Mutational analysis of a helical minibinder directed at the ferric uptake regulation protein

The surface covered by the binder was a largely helical face of the bacterial ferric uptake regulation protein, on which several arginines lay among aliphatic side chains, bordered by loops and by polar and acidic residues. The binder was a 66-residue miniprotein that presented two helices and their connecting loop to this face. All structures and binding outcomes described here were predicted computationally, and none was measured.

Target sequence: MARDFWSAELRRVAERLRQSGQRVTRQRLAIFTALARLGGHRTAEEIYELVRTQHPDVNLSTVYRNLDLGVELGLVTQTDLGGGVRRFELVRAERHHHLVCQQCGAVLELEDDLLEPLRAALLERYGFVARMDHFAIFGTCSACRSRSRTAGAPSPT

Starting binder sequence: NREKFREAMEEFLRSFREDMRMIEGLYEYFLEKGDEEGLKDLREAAREMLEDYAKEYKKIVELKKQ

Predicted starting complex, target first:
């Protein structure tokens, strides 16, 4: 039977809310459903605009409170790229990691396999078994690096 | 007019179906776990959802009368 990918995430949301003593309410389901449907990294305003079309009693402050709860419970990841714009993503069941550009806010998916050499090195050198479920590495994307080189003095590095 | 009514009704039915499928999935999950408080929460959420859809339905019907 075919299943929407976000339905598994919503079951995890409901489970985590119950495990933490939180109620599974209509407003919470609506907000996390909107995040699951949009996918990717979304602002609270983007989530709010989707939620309000079907749930007019939900306001932006309610969206923020529930996204913050989601972050606290490990259901949602948050990225602050400066300038006060927070972006939210629903945590998926499978490991995935991100490269985040601090210049333009671009997010690239980083495959878990690329972290295996680091895990092995930590075990070898420190006897440390690393658990890396969701990793964010901040830097500058190739597009921003290209613009910086062409906008400034021609200086290869 | 008739085009606005049709579009609103189609969106209403799409949203309603999606929400009912979500409720069904969570109901089966909480039932399997024997989570009586989860089932109670879900029944309340479902009731509130149905009230909101009833209000939205009334608004859509008013478009037909215009």
């Amino acid at each position: 039977m075919a299943r929407d990918f976000w339905s598994a995430e919503l079951r995890r949301v409901a489970e985590r809310l119950r495990q933490s003593g939180q109620r599974v309410t209509r407003q919470r389901l609506a907000i996390f459903t909107a995040l699951a449907r949009l996918g990717g990294h979304r602002t609270a305003e983007e989530i709010y605009e989707l939620v309000r079309t079907q749930h007019p009693d939900v306001n932006l402050s309610t969206v923020y409170r529930n996204l913050d709860l989601g972050v606290e419970l490990g259901l949602v990841t948050q990225t602050d790229l400066g300038g006060g714009v927070r972006r939210f993503e629903l945590v998926r069941a499978e490991r995935h990691h991100h490269l985040v550009c601090q210049q333009c806010g671009a997010v690239l998916e980083l495959e878990d396999d690329l972290l295996e050499p680091l895990r092995a090195a930590l075990l070898e050198r420190y006897g440390f078994v690393a658990r890396m479920d969701h990793f964010a590495i901040f830097g500058t994307c190739s597009a921003c690096r290209s613009r910086s080189r062409t906008a400034g003095a021609p200086s290869p590095t | 007019n008739r085009e606005k009514f049709r579009e609103a009704m189609e969106e209403f039915l799409r949203s309603f179906r999606e929400d009912m499928r979500m409720i069904e999935g969570l109901y089966e999950y909480f039932l399997e776990k024997g989570d009586e408080e989860g089932l109670k929460d879900l029944r309340e959420a479902a009731r509130e959802m149905l009230e909101d859809y009833a209000k939205e339905y009334k608004k859509i019907v008013e478009l037909k009368k215009q």

In the starting model, Met22, Leu26 and Phe30 of the binder's first helix lay over a patch formed by target Leu10, Arg11, Ala14, Arg18 and Leu29. On the same helix, Ser15 and Tyr29 were hydrogen-bonded to target Gln54 and Glu15, respectively, and Glu18 paired with target Arg37. Asp35 in the binder's loop formed a salt bridge with target Arg18. On the second helix, Asp41 engaged target Arg23 and Val24, while Ala45, Glu48, Met49 and Asp52 surrounded target Arg26. Each trial introduced mutations into the current lead, meaning the best binder so far, and was judged against it.

In the first trial, p.Ser15Leu was predicted to be strongly beneficial. The serine's hydrogen bond to target Gln54 gave way to packing of the leucine against target Arg37. Elsewhere, binder Met22 gained contact with target Trp6, and binder Asp52 formed a hydrogen bond to target His55. Arginine carries an aliphatic stem beneath its charged tip, and a larger, nonpolar side chain probably covered this surface better than serine could. The variant became the current lead.

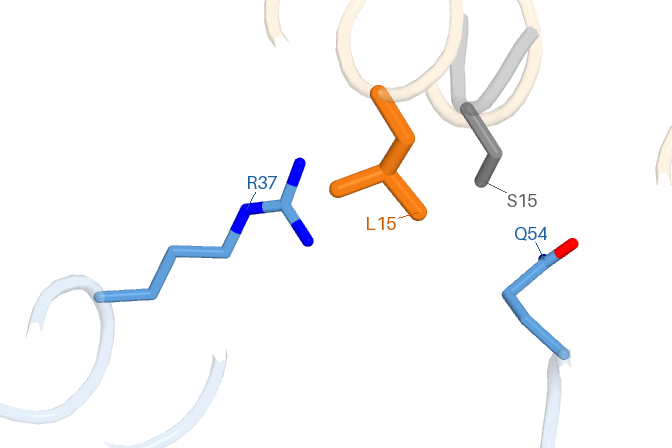
The p.Ser15Leu site with target Arg37 and Gln54, showing the old side chain in gray, the new one in orange and target residues in blue. The close-ups each come from a single predicted structure, whose polar contacts are dashed; the discussion ignores those that don't recur across predictions.

The double mutation p.Glu24Arg/p.Leu42Ile was expected to enhance affinity. Position 24, on the first helix, made no persistent target contact as either residue, and position 42, on the second, only grazed target Val24 and Leu29 before and after. A salt bridge between binder Arg21 and target Asp4 was lost. These contacts did not explain the gain, and neither mutation could be credited alone. Both were carried forward.

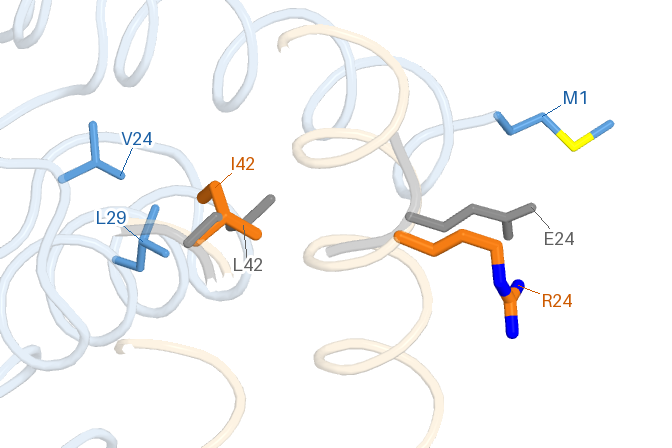
The p.Glu24Arg/p.Leu42Ile sites with target Met1, Val24 and Leu29.

A strongly deleterious effect was predicted for p.Met22Leu/p.Ala45Glu. In the current lead, Met22 rested against target Trp6, Leu10 and Leu29, and Ala45 against target Arg26, but the variant could not be placed reliably on the target. A branched leucine may have fitted less well than flexible methionine, or glutamate may have been too large for the alanine site despite the nearby positive charge. The trial did not separate these possibilities, and the pair was discarded.

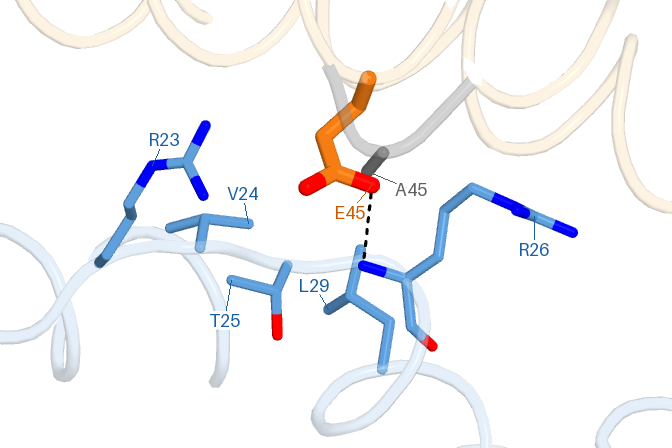
The p.Ala45Glu site with target Arg23, Val24, Thr25, Arg26 and Leu29.

In the fourth trial, p.Tyr29His/p.Leu31Lys was predicted to be neutral. Histidine reproduced the tyrosine's packing against target Arg11 and Glu15 and its hydrogen bond to Glu15, consistent with one polar ring standing in for another. Position 31, also on the first helix, had no stable contact in either form. Binder Lys33 gained a salt bridge to target Glu15 without evident net benefit, and the current lead was retained.

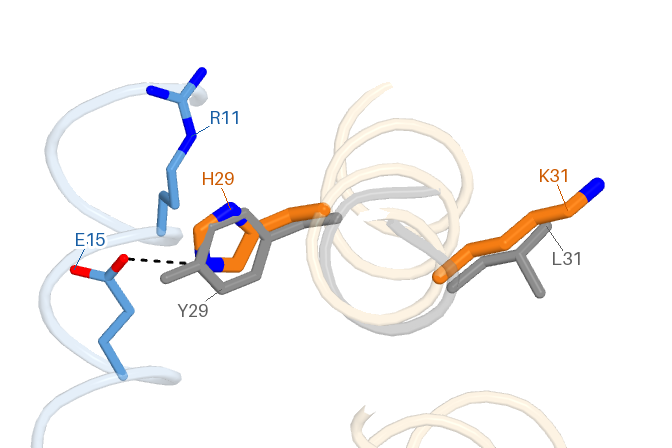
The p.Tyr29His/p.Leu31Lys sites with target Arg11 and Glu15.

On the second helix, p.Glu48Trp was expected to reduce affinity. Glutamate had both packed against target Arg26 and formed a salt bridge with it, whereas tryptophan kept only the packing. The missing charge need not have been the cause, since a bulky, largely nonpolar ring may itself have been poorly suited to this polar site. The mutation was not kept.

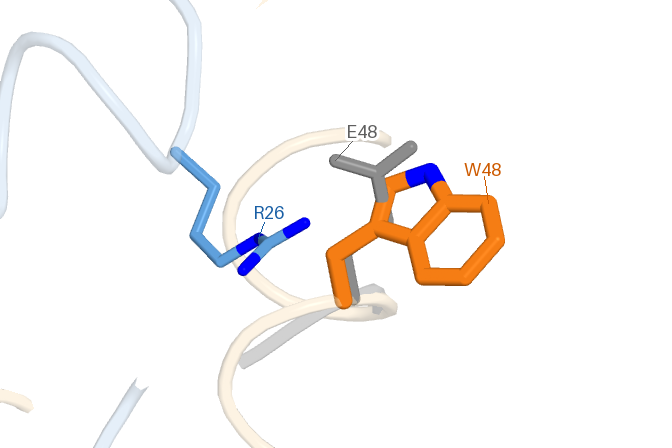
The p.Glu48Trp site with target Arg26.

The combination p.Phe30Leu/p.Glu37Phe was predicted to be severely deleterious. Binder Phe30 had lain across target Ala14 and Arg18, while Glu37, early in the second helix, had only brushed that arginine. No dependable bound arrangement emerged for the variant. Loss of a flat aromatic face against the target was a plausible cause, although the new phenylalanine at position 37 could also have contributed. Neither change was adopted.

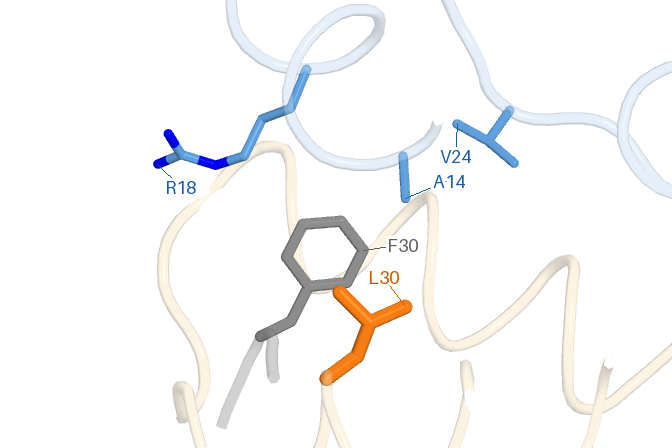
The p.Phe30Leu site with target Ala14, Arg18 and Val24.

For the loop mutation p.Asp35Glu, the prediction was neutral. The longer acid preserved the salt bridge to target Arg18, which also gained binder Asp41 as a partner. The site thus appeared to accept a carboxylate at either length, and the current lead kept its aspartate.

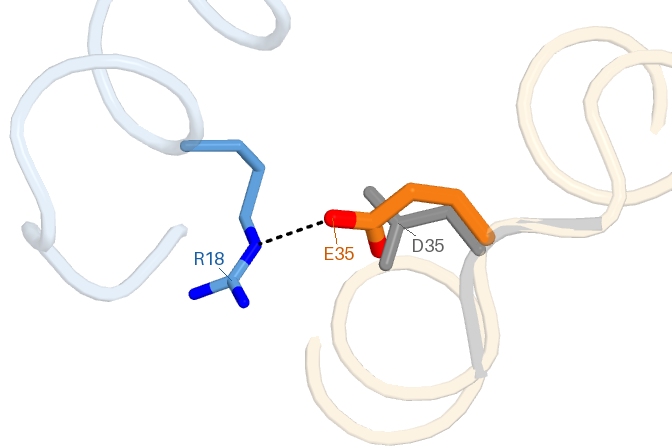
The p.Asp35Glu site with target Arg18.

In the eighth trial, p.Leu15Tyr/p.Tyr53Phe was expected to leave affinity essentially unchanged. Like leucine, Tyr15 packed against target Arg37 and Gln54 and kept a backbone hydrogen bond with Arg37, and it also reached target Leu50. On the second helix, the packing of Tyr53 against target Gln54 dwindled to a marginal contact with phenylalanine. A close approach between the like charges of binder Arg14 and target Arg37 disappeared. Gains and losses may have cancelled, or each may have mattered little, and the variant was set aside.

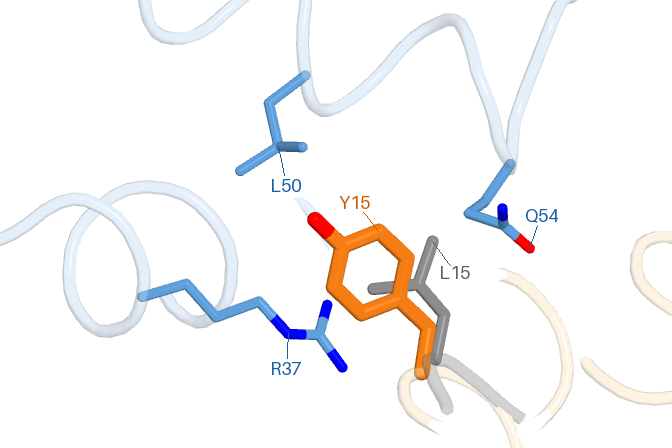
The p.Leu15Tyr site with target Arg37, Leu50 and Gln54.

A large reduction in affinity was expected from p.Phe30Tyr/p.Asp41Tyr. Binder Asp41 had packed against target Arg23 and Val24, forming a salt bridge with the former and a hydrogen bond to the backbone of the latter. Tyr41 lost the salt bridge, lay against target Arg18 and Val24, and hydrogen-bonded to the target backbone at Arg18, Gln22 and Val24. Tyr30 only skimmed target Ala14, Glu15 and Arg18, losing the packing that phenylalanine had provided.

The binder also shifted as a whole. Its Glu48 now paired with target Arg23 and its Met49 met target Val24 and Thr25, while its Leu15 and Asp19 lost their interactions with target Arg37. Accommodating the larger side chains may therefore have pulled the binder away from contacts elsewhere, a cost that the new hydrogen bonds apparently did not repay. Neither mutation could be blamed individually, and both were rejected.

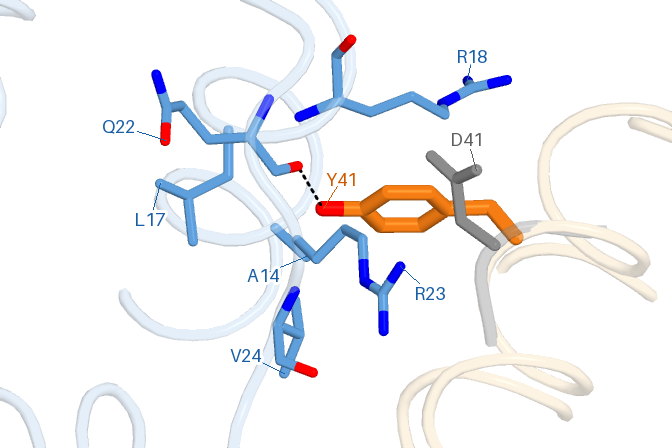
The p.Asp41Tyr site with target Ala14, Leu17, Arg18, Gln22, Arg23 and Val24, with the earlier binder superimposed on the new pose.

The mutation p.Asp35Trp was predicted to be deleterious. The loop's salt bridge to target Arg18 was replaced by packing of the indole against target Glu15 and Arg18. Taken with the tolerance of glutamate, this suggested that an acidic partner served the arginine better than a large aromatic surface did. Asp35 remained in place.

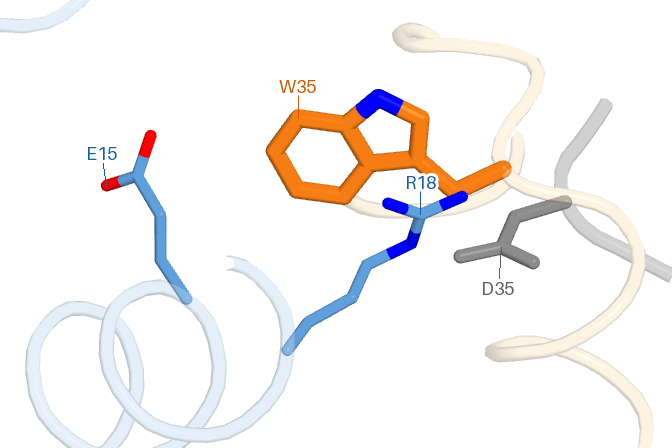
The p.Asp35Trp site with target Glu15 and Arg18.

In the eleventh trial, p.Glu48Gln was predicted to be neutral. Glutamine still lay against target Arg26 and substituted a hydrogen bond for the salt bridge. A formal charge thus seemed dispensable here, which pointed to size or nonpolar character as the difficulty with tryptophan. The current lead was unchanged.

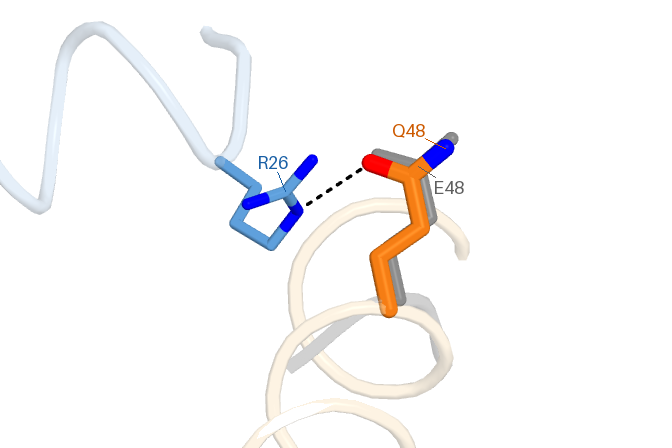
The p.Glu48Gln site with target Arg26.

Together, p.Leu15Asp/p.Leu26Asp were expected to reduce affinity sharply. Binder Leu15 had covered target Arg37 and Gln54, and Leu26 had nestled among target Arg11, Ala14 and Leu29. With both replaced, no credible binding mode was obtained. Although each site adjoined an arginine, the short, charged aspartates probably removed nonpolar packing and were costly to bury. Their separate effects were unresolved, and both leucines were retained.

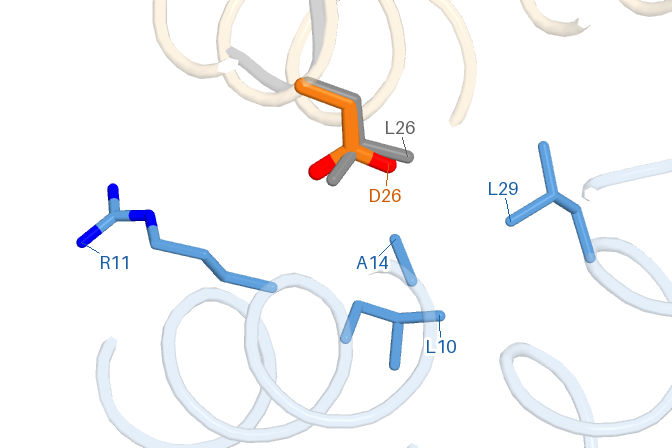
The p.Leu26Asp site with target Leu10, Arg11, Ala14 and Leu29, with the variant superimposed on the earlier design's pose.

The pair p.Gly38Trp/p.Asp41Ile was predicted to be highly deleterious. Gly38, on the binder's second helix, had made only glancing contact with target Arg18, whereas Asp41 had engaged the target loop at Arg23 and Val24. The variant's position on the target was too uncertain for new contacts to be assigned. An isoleucine side chain can form neither a salt bridge nor a hydrogen bond, and tryptophan may have lacked room in place of glycine, so either change could have been responsible. Neither was carried forward.

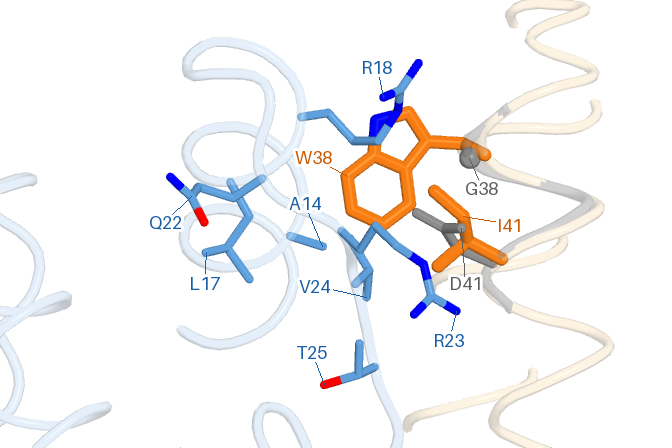
The p.Gly38Trp/p.Asp41Ile sites with target Ala14, Leu17, Arg18, Gln22, Arg23, Val24 and Thr25, with the variant superimposed on the earlier design's pose.

No appreciable change in affinity was expected from p.Glu48Asp. The shorter acid stayed in contact with target Arg26 but no longer formed the salt bridge, while binder Arg21 regained its pairing with target Asp4. This supported the inference that a modestly sized polar residue sufficed at position 48. The current lead kept glutamate.

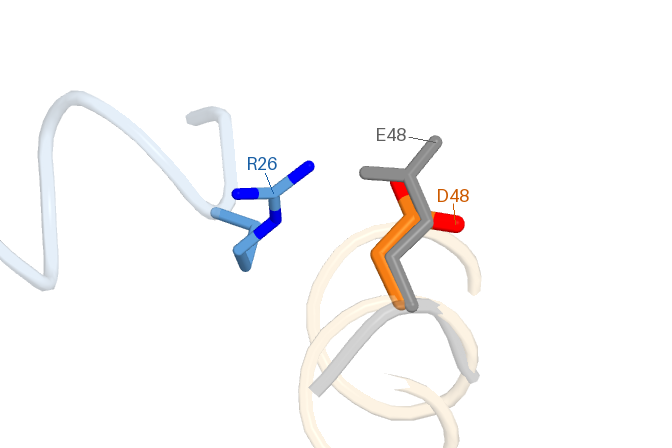
The p.Glu48Asp site with target Arg26.

In the fifteenth trial, p.Glu56Leu was predicted to be beneficial. Glutamate, late in the second helix, had scarcely reached target Thr53 and Gln54, whereas leucine settled against Gln54. The salt bridge between binder Arg21 and target Asp4 also reappeared, although it had done so in the preceding trial without benefit. The likelier explanation was that leucine extended the packing around a glutamine already flanked by binder Leu15 and Tyr53. This variant became the current lead.

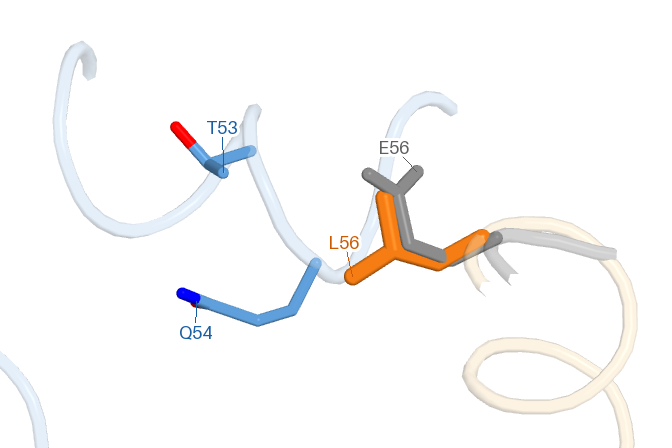
The p.Glu56Leu site with target Thr53 and Gln54.

On the first helix, p.Tyr29Met was predicted to be neutral. Methionine maintained the packing against target Arg11 and Glu15 but lost the hydrogen bond, while binder Lys33 gained packing and a salt bridge with target Glu15. The hydrogen bond was presumably either dispensable or compensated by the lysine. The mutation was not retained.

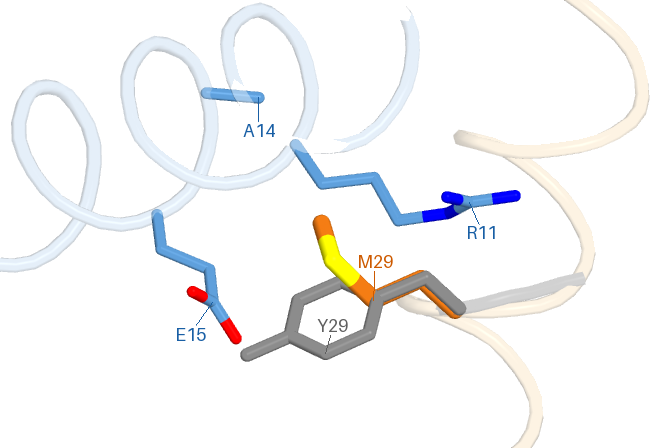
The p.Tyr29Met site with target Arg11, Ala14 and Glu15.

The best design overall carried p.Ser15Leu/p.Glu24Arg/p.Leu42Ile/p.Glu56Leu. Relative to the starting binder, this combination was predicted to be strongly beneficial, and its interface was modelled with confidence.

Final binder sequence: NREKFREAMEEFLRLFREDMRMIRGLYEYFLEKGDEEGLKDIREAAREMLEDYAKLYKKIVELKKQ

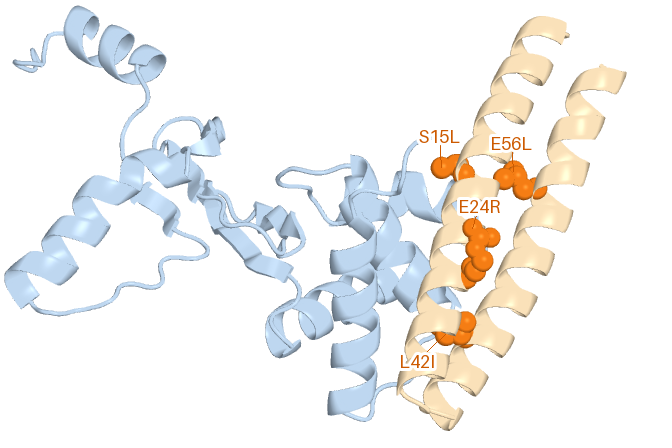
The complete final complex, with the target in pale blue, the binder in pale orange and side chains that differ from the start as orange spheres.

Overall, the predictions favored a binder that combined nonpolar packing with acids placed beside the target's arginines. Binder Met22, Leu26 and Phe30 covered the patch around target Leu10, Ala14 and Leu29. The clearest individual gains came from leucine at binder positions 15 and 56, against the surface formed by target Arg37 and Gln54, indicating that even charged and polar residues could offer useful packing. Binder Arg24 and Ile42 were favored as a pair, for reasons the contacts did not reveal. Among the binder's acids, Glu18 and Asp19 paired with target Arg37, aspartate or glutamate at position 35 with target Arg18, Asp41 and Glu44 with target Arg23, and Asp52 with target Arg26, against which binder Ala45 and Met49 also lay. Binder position 48 accepted glutamate, glutamine or aspartate, and position 29 accepted the alternatives tested, both of which preserved its packing.

The predictions disfavored tryptophan at binder positions 35 and 48. With less certainty about individual sites, because the evidence came from paired mutations, they also argued against acids in place of Leu15 and Leu26, against enlarging Gly38 or Ala45, and against the tested replacements of Met22, Phe30 and Asp41.